# Reading a minibinder's interface with a CULT domain

Our starting design is a 63-residue minibinder with four helices, set against a CULT domain-containing protein.

Target sequence: MSTANIETVTDLEEFVELTPTRPRKLVVCLQCRHHLADADDALFVDGLHEFELTNPHGIVHKFRCFRDALGCAIEGRPTAADTWFPGHTWRLASCGNCRTHLGWFFESEKSFYGLLTIKTTVTSLDEYTGST

Starting binder: QYRSLFERGRFSVEALRRMSPEERRRELVRYLVAMRGMSEEEARRELDRQPSPADAIQFALGP

The predicted pose of the binder on its target:
């Protein structure tokens, strides 16, 4: 069933022209709540959206992959050192507002962001704009 | 203990750049030990191989 592939509230998109747009989910900086990415920009890399990788010393890193994360700032030089993704270089990805380290920008012909799950959270657009 | 800096999310590239060289080295060693599982001696050796402070920061915060 095609709907089984979508966990969030998803309706028949725009089957009615006057239907309000569906709620958006945002990835925000855990420290400052800066809007980092849209959940709709989630990307599967090698079949996975979320990676849990253990370094040689037993420290676990968990991150999610996004094709785009416009709220991030990219810092440093492209380097292949210690890359988990052969064929990609990487640079640091930081919050564009508070500058905290959030993960990495992996660069190749198909570049993507890896954002640490312990540094980010997902919220709805309504909660994010809770201006009422 | 430097755990509170990591837990409060104040560890940033900008903050590291503003530190004195001695303080930055201490912070990066603590980060590499706590977050990347290096021994203190290994962390110091790897940081000493970096050609610049910017490269040392990037190394410490790498994958």
């Amino acid at each position: 069933m095609s709907t089984a592939n979508i966990e969030t509230v998803t309706d028949l998109e725009e089957f009615v022209e006057l239907t309000p747009t569906r709620p958006r989910k945002l990835v925000v900086c855990l420290q400052c709540r800066h809007h980092l990415a849209d959940a709709d920009d989630a990307l599967f890399v090698d079949g996975l959206h979320e990676f849990e990788l253990t370094n040689p010393h037993g420290i676990v890193h968990k991150f999610r992959c996004f094709r785009d994360a416009l709220g991030c700032a990219i810092e440093g030089r492209p380097t292949a050192a210690d890359t988990w993704f052969p064929g990609h270089t990487w640079r640091l990805a930081s919050c564009g507002n508070c500058r905290t380290h959030l993960g990495w920008f992996f660069e190749s012909e198909k570049s993507f962001y890896g954002l640490l799950t312990i540094k980010t959270t997902v919220t709805s657009l309504d909660e994010y704009t809770g201006s009422t | 203990q430097y755990r509170s800096l990591f837990e409060r999310g104040r560890f940033s590239v900008e903050a590291l750049r503003r530190m004195s060289p001695e303080e930055r080295r201490r912070e990066l060693v603590r980060y590499l030990v706590a977050m990347r599982g290096m021994s203190e001696e290994e962390a110091r050796r790897e940081l000493d191989r970096q050609p610049s402070p910017a490269d040392a920061i990037q190394f410490a915060l790498g994958p």

Every structure and binding outcome here is a computer prediction, with nothing measured.

The binder's last residue, P63, rests against target tryptophans W84, W90 and W104. In its fourth helix, Q58 and L61 flank target L92, while D55 forms a salt bridge with target R77. Its first loop runs past target R99 and T100, and its middle helices reach target N55 and H57.

We compare each mutant with the working design, the best so far. Residues belong to the binder unless labelled as the target's.

## The fourth helix

Q58 lies against target G76, W90 and L92 and hydrogen-bonds to the backbone of target R77. M35 only grazes the target, and R10 has no stable contact. If I introduce R10M/M35L/Q58K, does binding go down?

Result: Yes, predicted binding drops sharply, and no reliable pose emerges. Lysine may fit poorly where a neutral amide lies among nonpolar groups, though any of the three mutations could contribute.

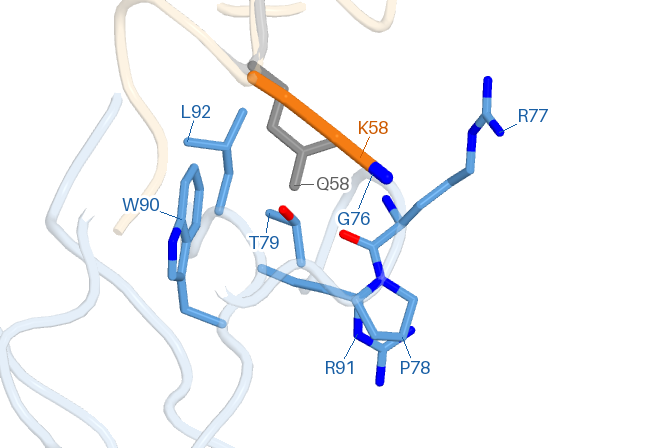
Q58K is laid onto the earlier pose near target G76, R77, W90 and L92, with the old side chain gray, the new one orange and target residues blue. Dashes in these pictures mark polar contacts in a single prediction; some don't hold up in repeat predictions, and the text doesn't count them.

F11 brushes target T100 and H101, and E14 brushes target R99. Does F11Y/E14L/Q58R, which also replaces that same glutamine, compromise recognition?

Result: Yes, predicted recognition is severely compromised. Again the binder cannot be placed with confidence. Both mutants put a positive charge near target R77, a plausible shared cause.

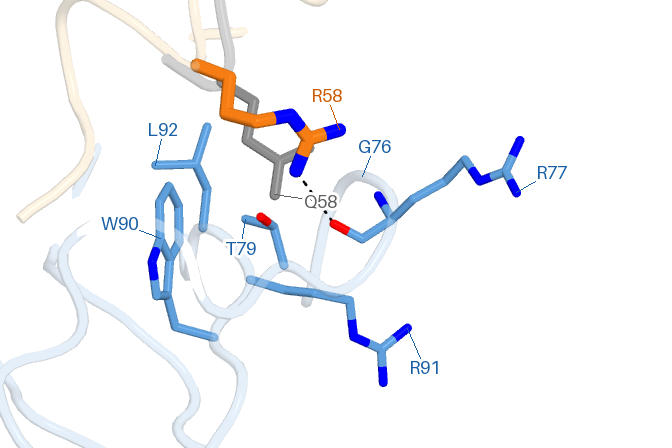
Q58R is shown with target G76, R77, W90 and L92.

## Around target L92

V13, in the first helix, touches target E75, while A54, in the fourth, has no lasting partner. How does V13Y/A54E affect affinity?

Result: Predicted affinity increases, and this becomes the working design. Y13 reaches across target E75, G76 and L92, while E54 makes no stable contact and R36 loses its salt bridge to target D82. The ring's broader packing is the likelier explanation, although the two mutations are not tested separately.

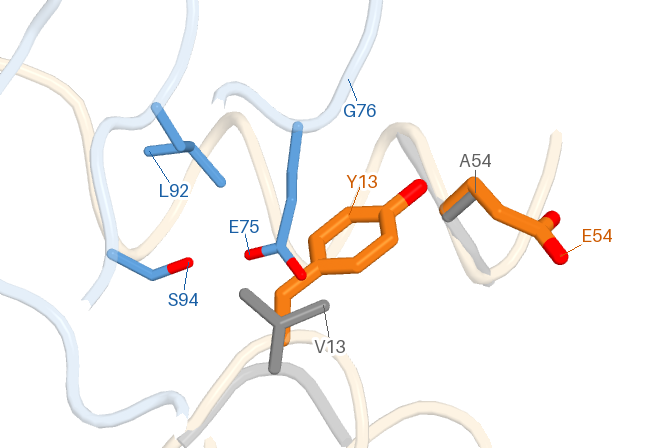
V13Y/A54E is shown with target E75, G76 and L92.

L61 sits against target L92 and H101, with backbone hydrogen bonds to target H101 and W104. Neither R3 nor R17 now has a steady contact. What do you expect R3A/R17M/L61F to do to complex formation?

Result: Complex formation is predicted to be disfavoured. F61 keeps the same packing partners but loses the bond to target H101, and A3 and M17 stay unengaged. The larger ring or the removal of two positive charges could matter, but the contacts do not settle it.

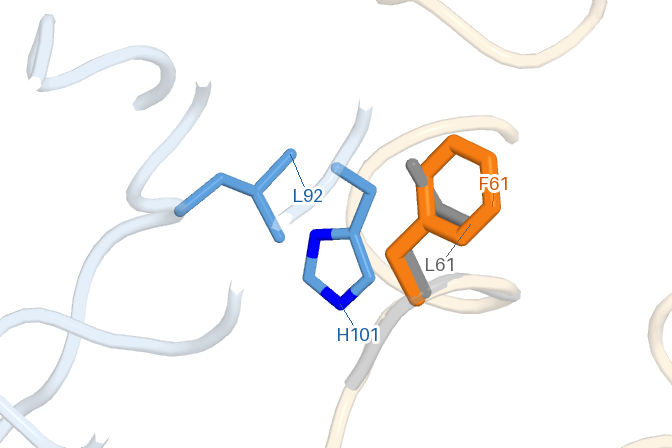
L61F is shown with target L92 and H101.

## The first loop and the polar contacts

In the first loop, E7 grazes target Q31 and R8 makes a backbone hydrogen bond to it. If I leave E7Q/R8H off the panel, do I miss a better binder?

Result: No, it is predicted to bind about the same, so the working design stays. Q7 has no regular partner and H8 only brushes target Q31, suggesting that this hydrogen bond contributes little.

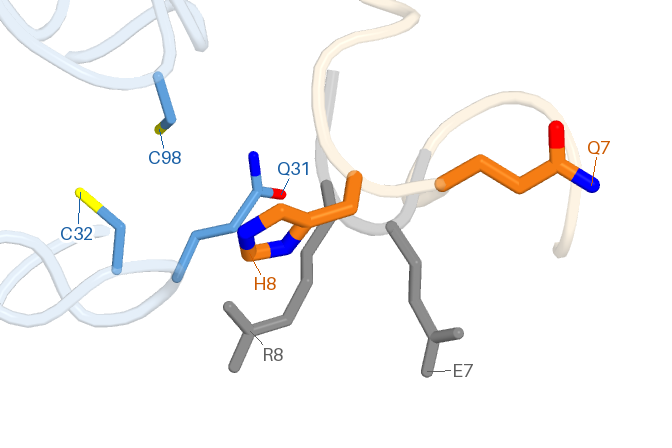
E7Q/R8H is shown with target Q31, C32 and C98.

R36, in the second helix, makes a backbone hydrogen bond to target N55. D55 pairs with target R77, and F11 lightly touches target T100 and H101. If I introduce F11R/R36K/D55E, does binding go down?

Result: Yes, modelled binding drops. Yet K36 keeps the hydrogen bond, E55 keeps the salt bridge, and R11 grazes target Q31 and T100. These contacts do not explain the loss.

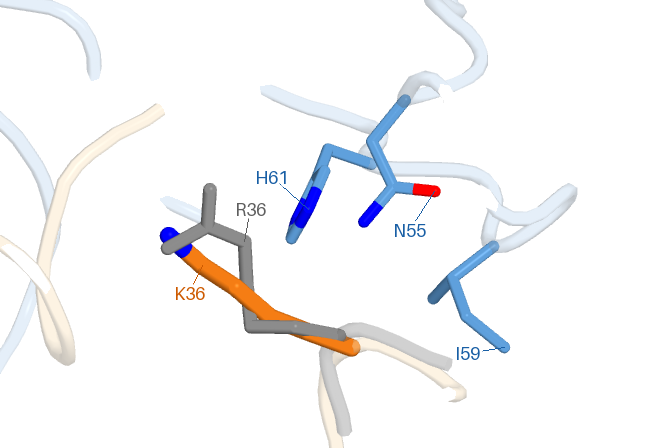
R36K is shown with target N55, I59 and H61.

## The C-terminus and the first helix

P63 lies against the three target tryptophans, and E14 sits near the like charge of target E75. Does E14Q/P63L compromise recognition?

Result: Yes, computed recognition suffers badly, with no dependable pose. Neutralising E14 should ease repulsion, so suspicion falls on losing proline, whose compact, rigid ring stacks well on aromatic faces.

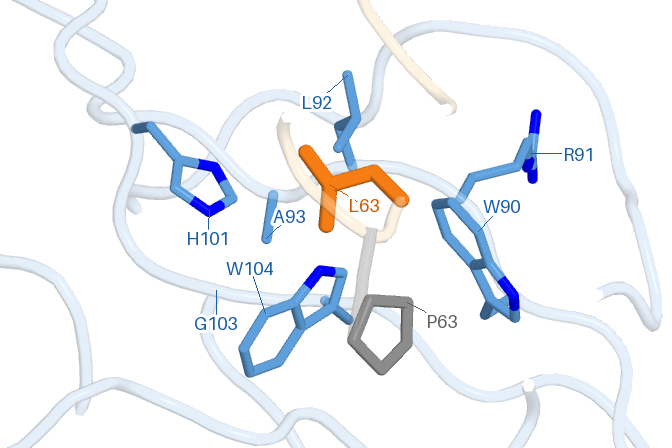
P63L is laid onto the earlier pose near target W90, L92 and W104.

Y13 covers target E75, G76 and L92, R8 bonds to target Q31, and F11 skims target T100 and H101. What is the effect of R8Y/F11L/Y13E on affinity?

Result: Predicted affinity decreases greatly. Y8 finds target I118 and K119, and L11 grazes target H101. E13 still touches target L92 but brings a negative charge beside target E75, probably trading aromatic packing for repulsion.

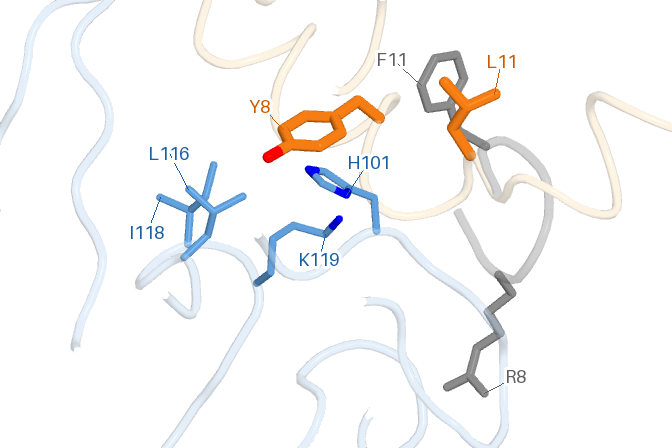
R8Y/F11L is shown with target H101, I118 and K119, with the old binder laid onto the new pose.

## Along target C98 to H101

G9 just reaches target Q31 and C98, R10 has no settled contact, and R36 bonds to target N55. How will G9N/R10H/R36K affect complex formation?

Result: Complex formation is predicted to be favoured, and all three mutations carry forward. H10 nestles against target C98 and T100 and hydrogen-bonds to the former's backbone, while N9 brushes target Q31, T100 and K119. F11 gains a backbone-to-backbone bond with target H101. Since K36 simply keeps the existing bond, a better-seated loop seems the likely cause.

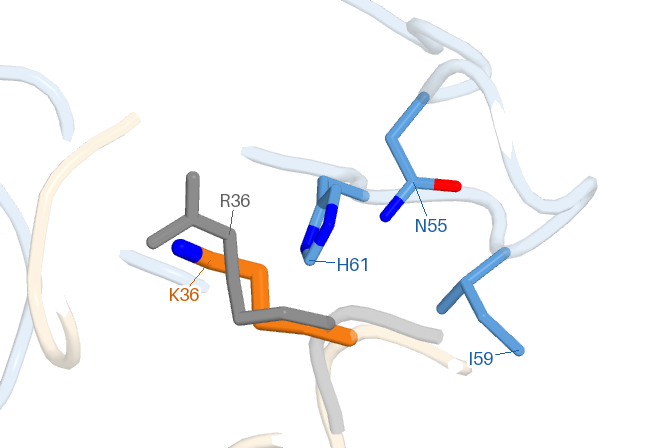
R36K appears beside target N55, I59 and H61.

Now take that lightly touching N9, the bonded H10, and Y13 on its patch around target G76. Would skipping N9G/H10E/Y13V mean missing a better binder?

Result: No, predicted binding declines. G9 and E10 hold no steady contacts, and V13 reaches only target E75. R17 gains a salt bridge to that glutamate, apparently too little to replace the lost contacts.

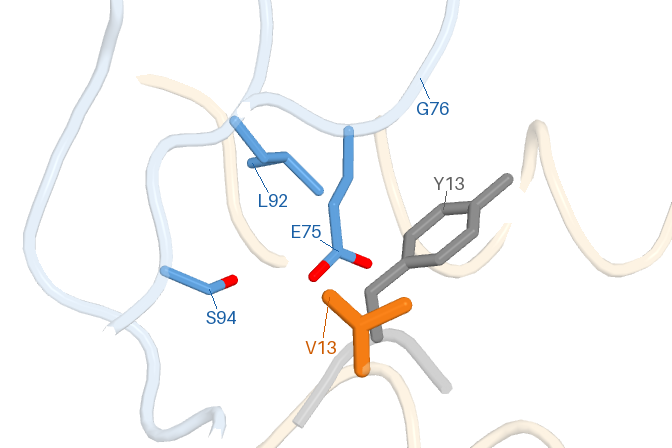
Y13V is shown with target E75, G76 and L92.

## The tryptophan pocket and its surroundings

D55 still pairs with target R77, and P63 occupies the pocket of target W84, W90 and W104. If I introduce D55R/P63M, does binding go down?

Result: Yes, it falls steeply in the prediction. R55 pairs with target D82, and M63 contacts target T83, W84, W104 and F106. E54 picks up target R77 and N9 bonds to target Q31, but H10, F11 and Q58 each lose a contact. The rearrangement seems to cost more than its new bonds return.

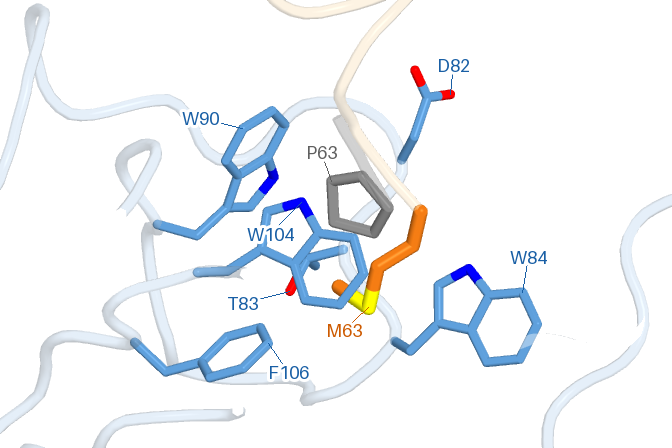
P63M is shown with target W84, W90, W104 and F106.

M38 leans on target H57, L61 packs and hydrogen-bonds beside the pocket, and P63 sits within it. Does M38L/L61P/P63A compromise recognition?

Result: Yes, modelled recognition is far poorer, and no pose is trustworthy. Proline at 61 lacks a backbone NH and may distort the helix end, while alanine offers the tryptophans less surface.

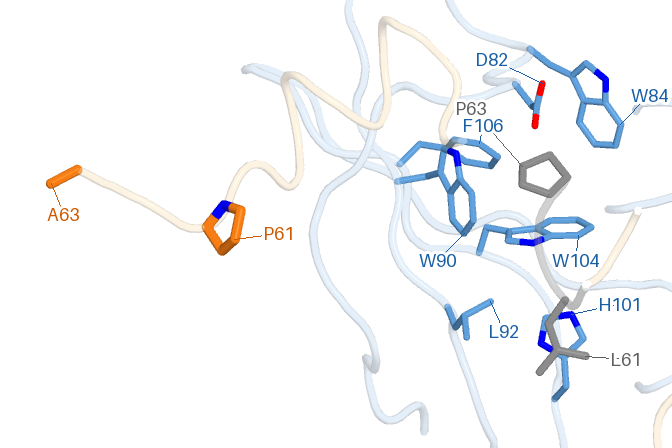
L61P/P63A is laid onto the earlier pose near target W84, W90, L92, H101 and W104.

Return to Y13, spanning target E75, G76 and L92, and P63 among the tryptophans. How would you rate the effect of Y13E/P63V on affinity?

Result: Computed affinity decreases sharply. E13 retains only target E75, a like charge. V63 touches all three tryptophans plus target D82 and F106, so having more neighbours is no guarantee of improvement. Repulsion at 13, the loss of proline's shape, or both may be responsible.

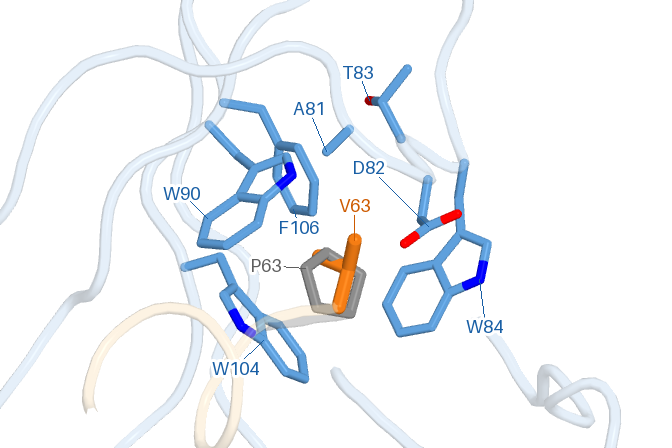
P63V is shown with target D82, W84, W90, W104 and F106.

F11 pairs its backbone with that of target H101. G62 skims target W90, L92 and W104, just before P63 enters the pocket. What do you predict for complex formation with F11I/G62N/P63N?

Result: It is predicted to be strongly disfavoured, without a reliable pose. A polar asparagine may be a poor substitute for proline against aromatic rings.

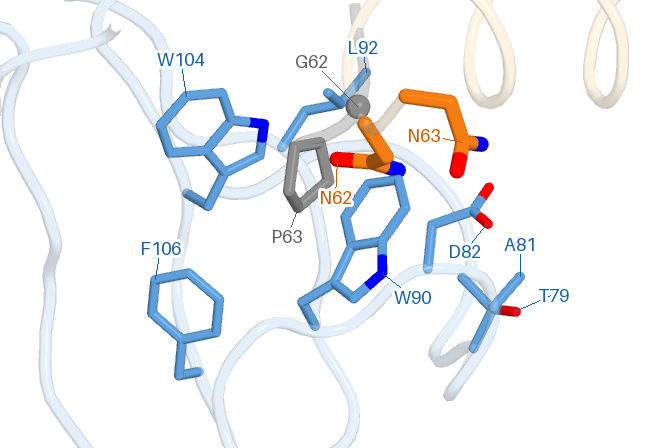
G62N/P63N is laid onto the earlier pose near target W90, W104 and F106.

E42, in the third helix, touches and hydrogen-bonds to target H57. E14 remains near target E75, and P63 in the pocket. If I drop E14T/E42D/P63R, do I lose a better binder?

Result: No, expected binding declines steeply, and the binder's placement is uncertain. Arginine may be too long for the pocket, and the shorter aspartate may struggle to reach target H57.

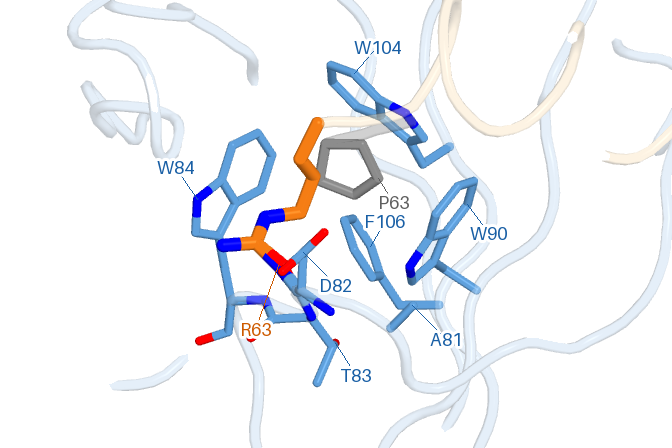
P63R is shown with target D82, W84, W90 and W104.

F11 holds its backbone bond to target H101, G62 grazes the pocket's edge, and S20 lies in a loop without stable target contact. If I introduce F11I/S20P/G62Q, does binding go down?

Result: No, predicted binding rises greatly, giving a new working design. I11 keeps the backbone bond, P20 stays unengaged, and Q62 settles against target W90. M35 gains a backbone hydrogen bond to target H61, Q58 bonds to target T79, and P63 reaches target F106. L61 loses its bond to target H101, which therefore looks dispensable.

Q62 may help seat the tail, but no mutation is isolated. F11I also appears in F11I/G62N/P63N, making the asparagines the likelier culprits there.

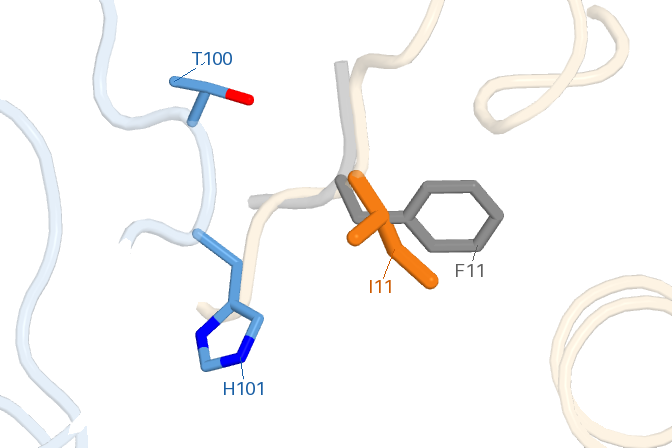
F11I is shown with target T100 and H101.

## The second and fourth helices

M35 now bonds to target H61, and G37 brushes target H57 and I59. Q58 contacts target G76 and L92 and hydrogen-bonds to target R77 and T79. Does M35F/G37F/Q58M compromise recognition?

Result: Yes, predicted recognition is compromised. F35 meets target H61, F37 meets target N55, and F6 reaches target K119, but K36, M38 and E42 lose contacts with target N55 or H57. M58 lies against target G76, W90 and L92 without glutamine's hydrogen bonds. The added nonpolar surface apparently cannot make up for the lost bonds.

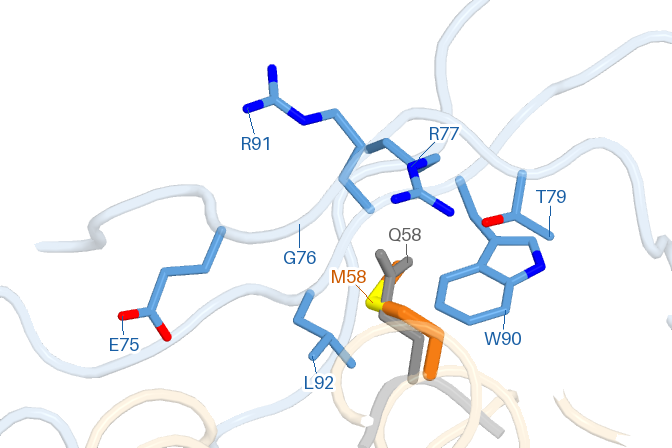
Q58M is shown with target G76, R77, T79, W90 and L92.

## The whole interface

The best design overall carries G9N/R10H/F11I/V13Y/S20P/R36K/A54E/G62Q. It is predicted to bind far better than the start, with a confidently modelled interface.

Final binder: QYRSLFERNHISYEALRRMPPEERRRELVRYLVAMKGMSEEEARRELDRQPSPEDAIQFALQP

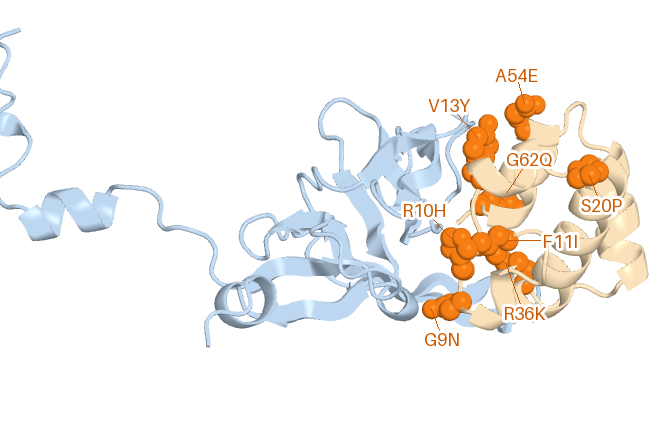
The final complex is shown with the target pale blue, the binder pale orange and side chains that differ from the start as orange spheres.

So what does this target want? Because mutations come in groups, each preference is an inference. The predictions most consistently favour a compact proline at 63, against target W90, W104 and F106: every mutant replacing it fares far worse. Nearby they favour glutamine at 62 on target W90, leucine at 61 on target L92 and H101, a neutral, hydrogen-bonding glutamine at 58, and an acid at 55 facing target R77.

Toward the N-terminus, they favour tyrosine at 13 across target E75, G76 and L92, histidine at 10 beside target T100, and a backbone at 11 that pairs with target H101. In the middle, they favour keeping the contacts of M35, K36, M38 and E42 with target N55, H57 and H61.

The predictions argue against positive charge at 55 or 58, glutamate at 13, proline at 61, and bulky nonpolar side chains that come at the cost of hydrogen bonds.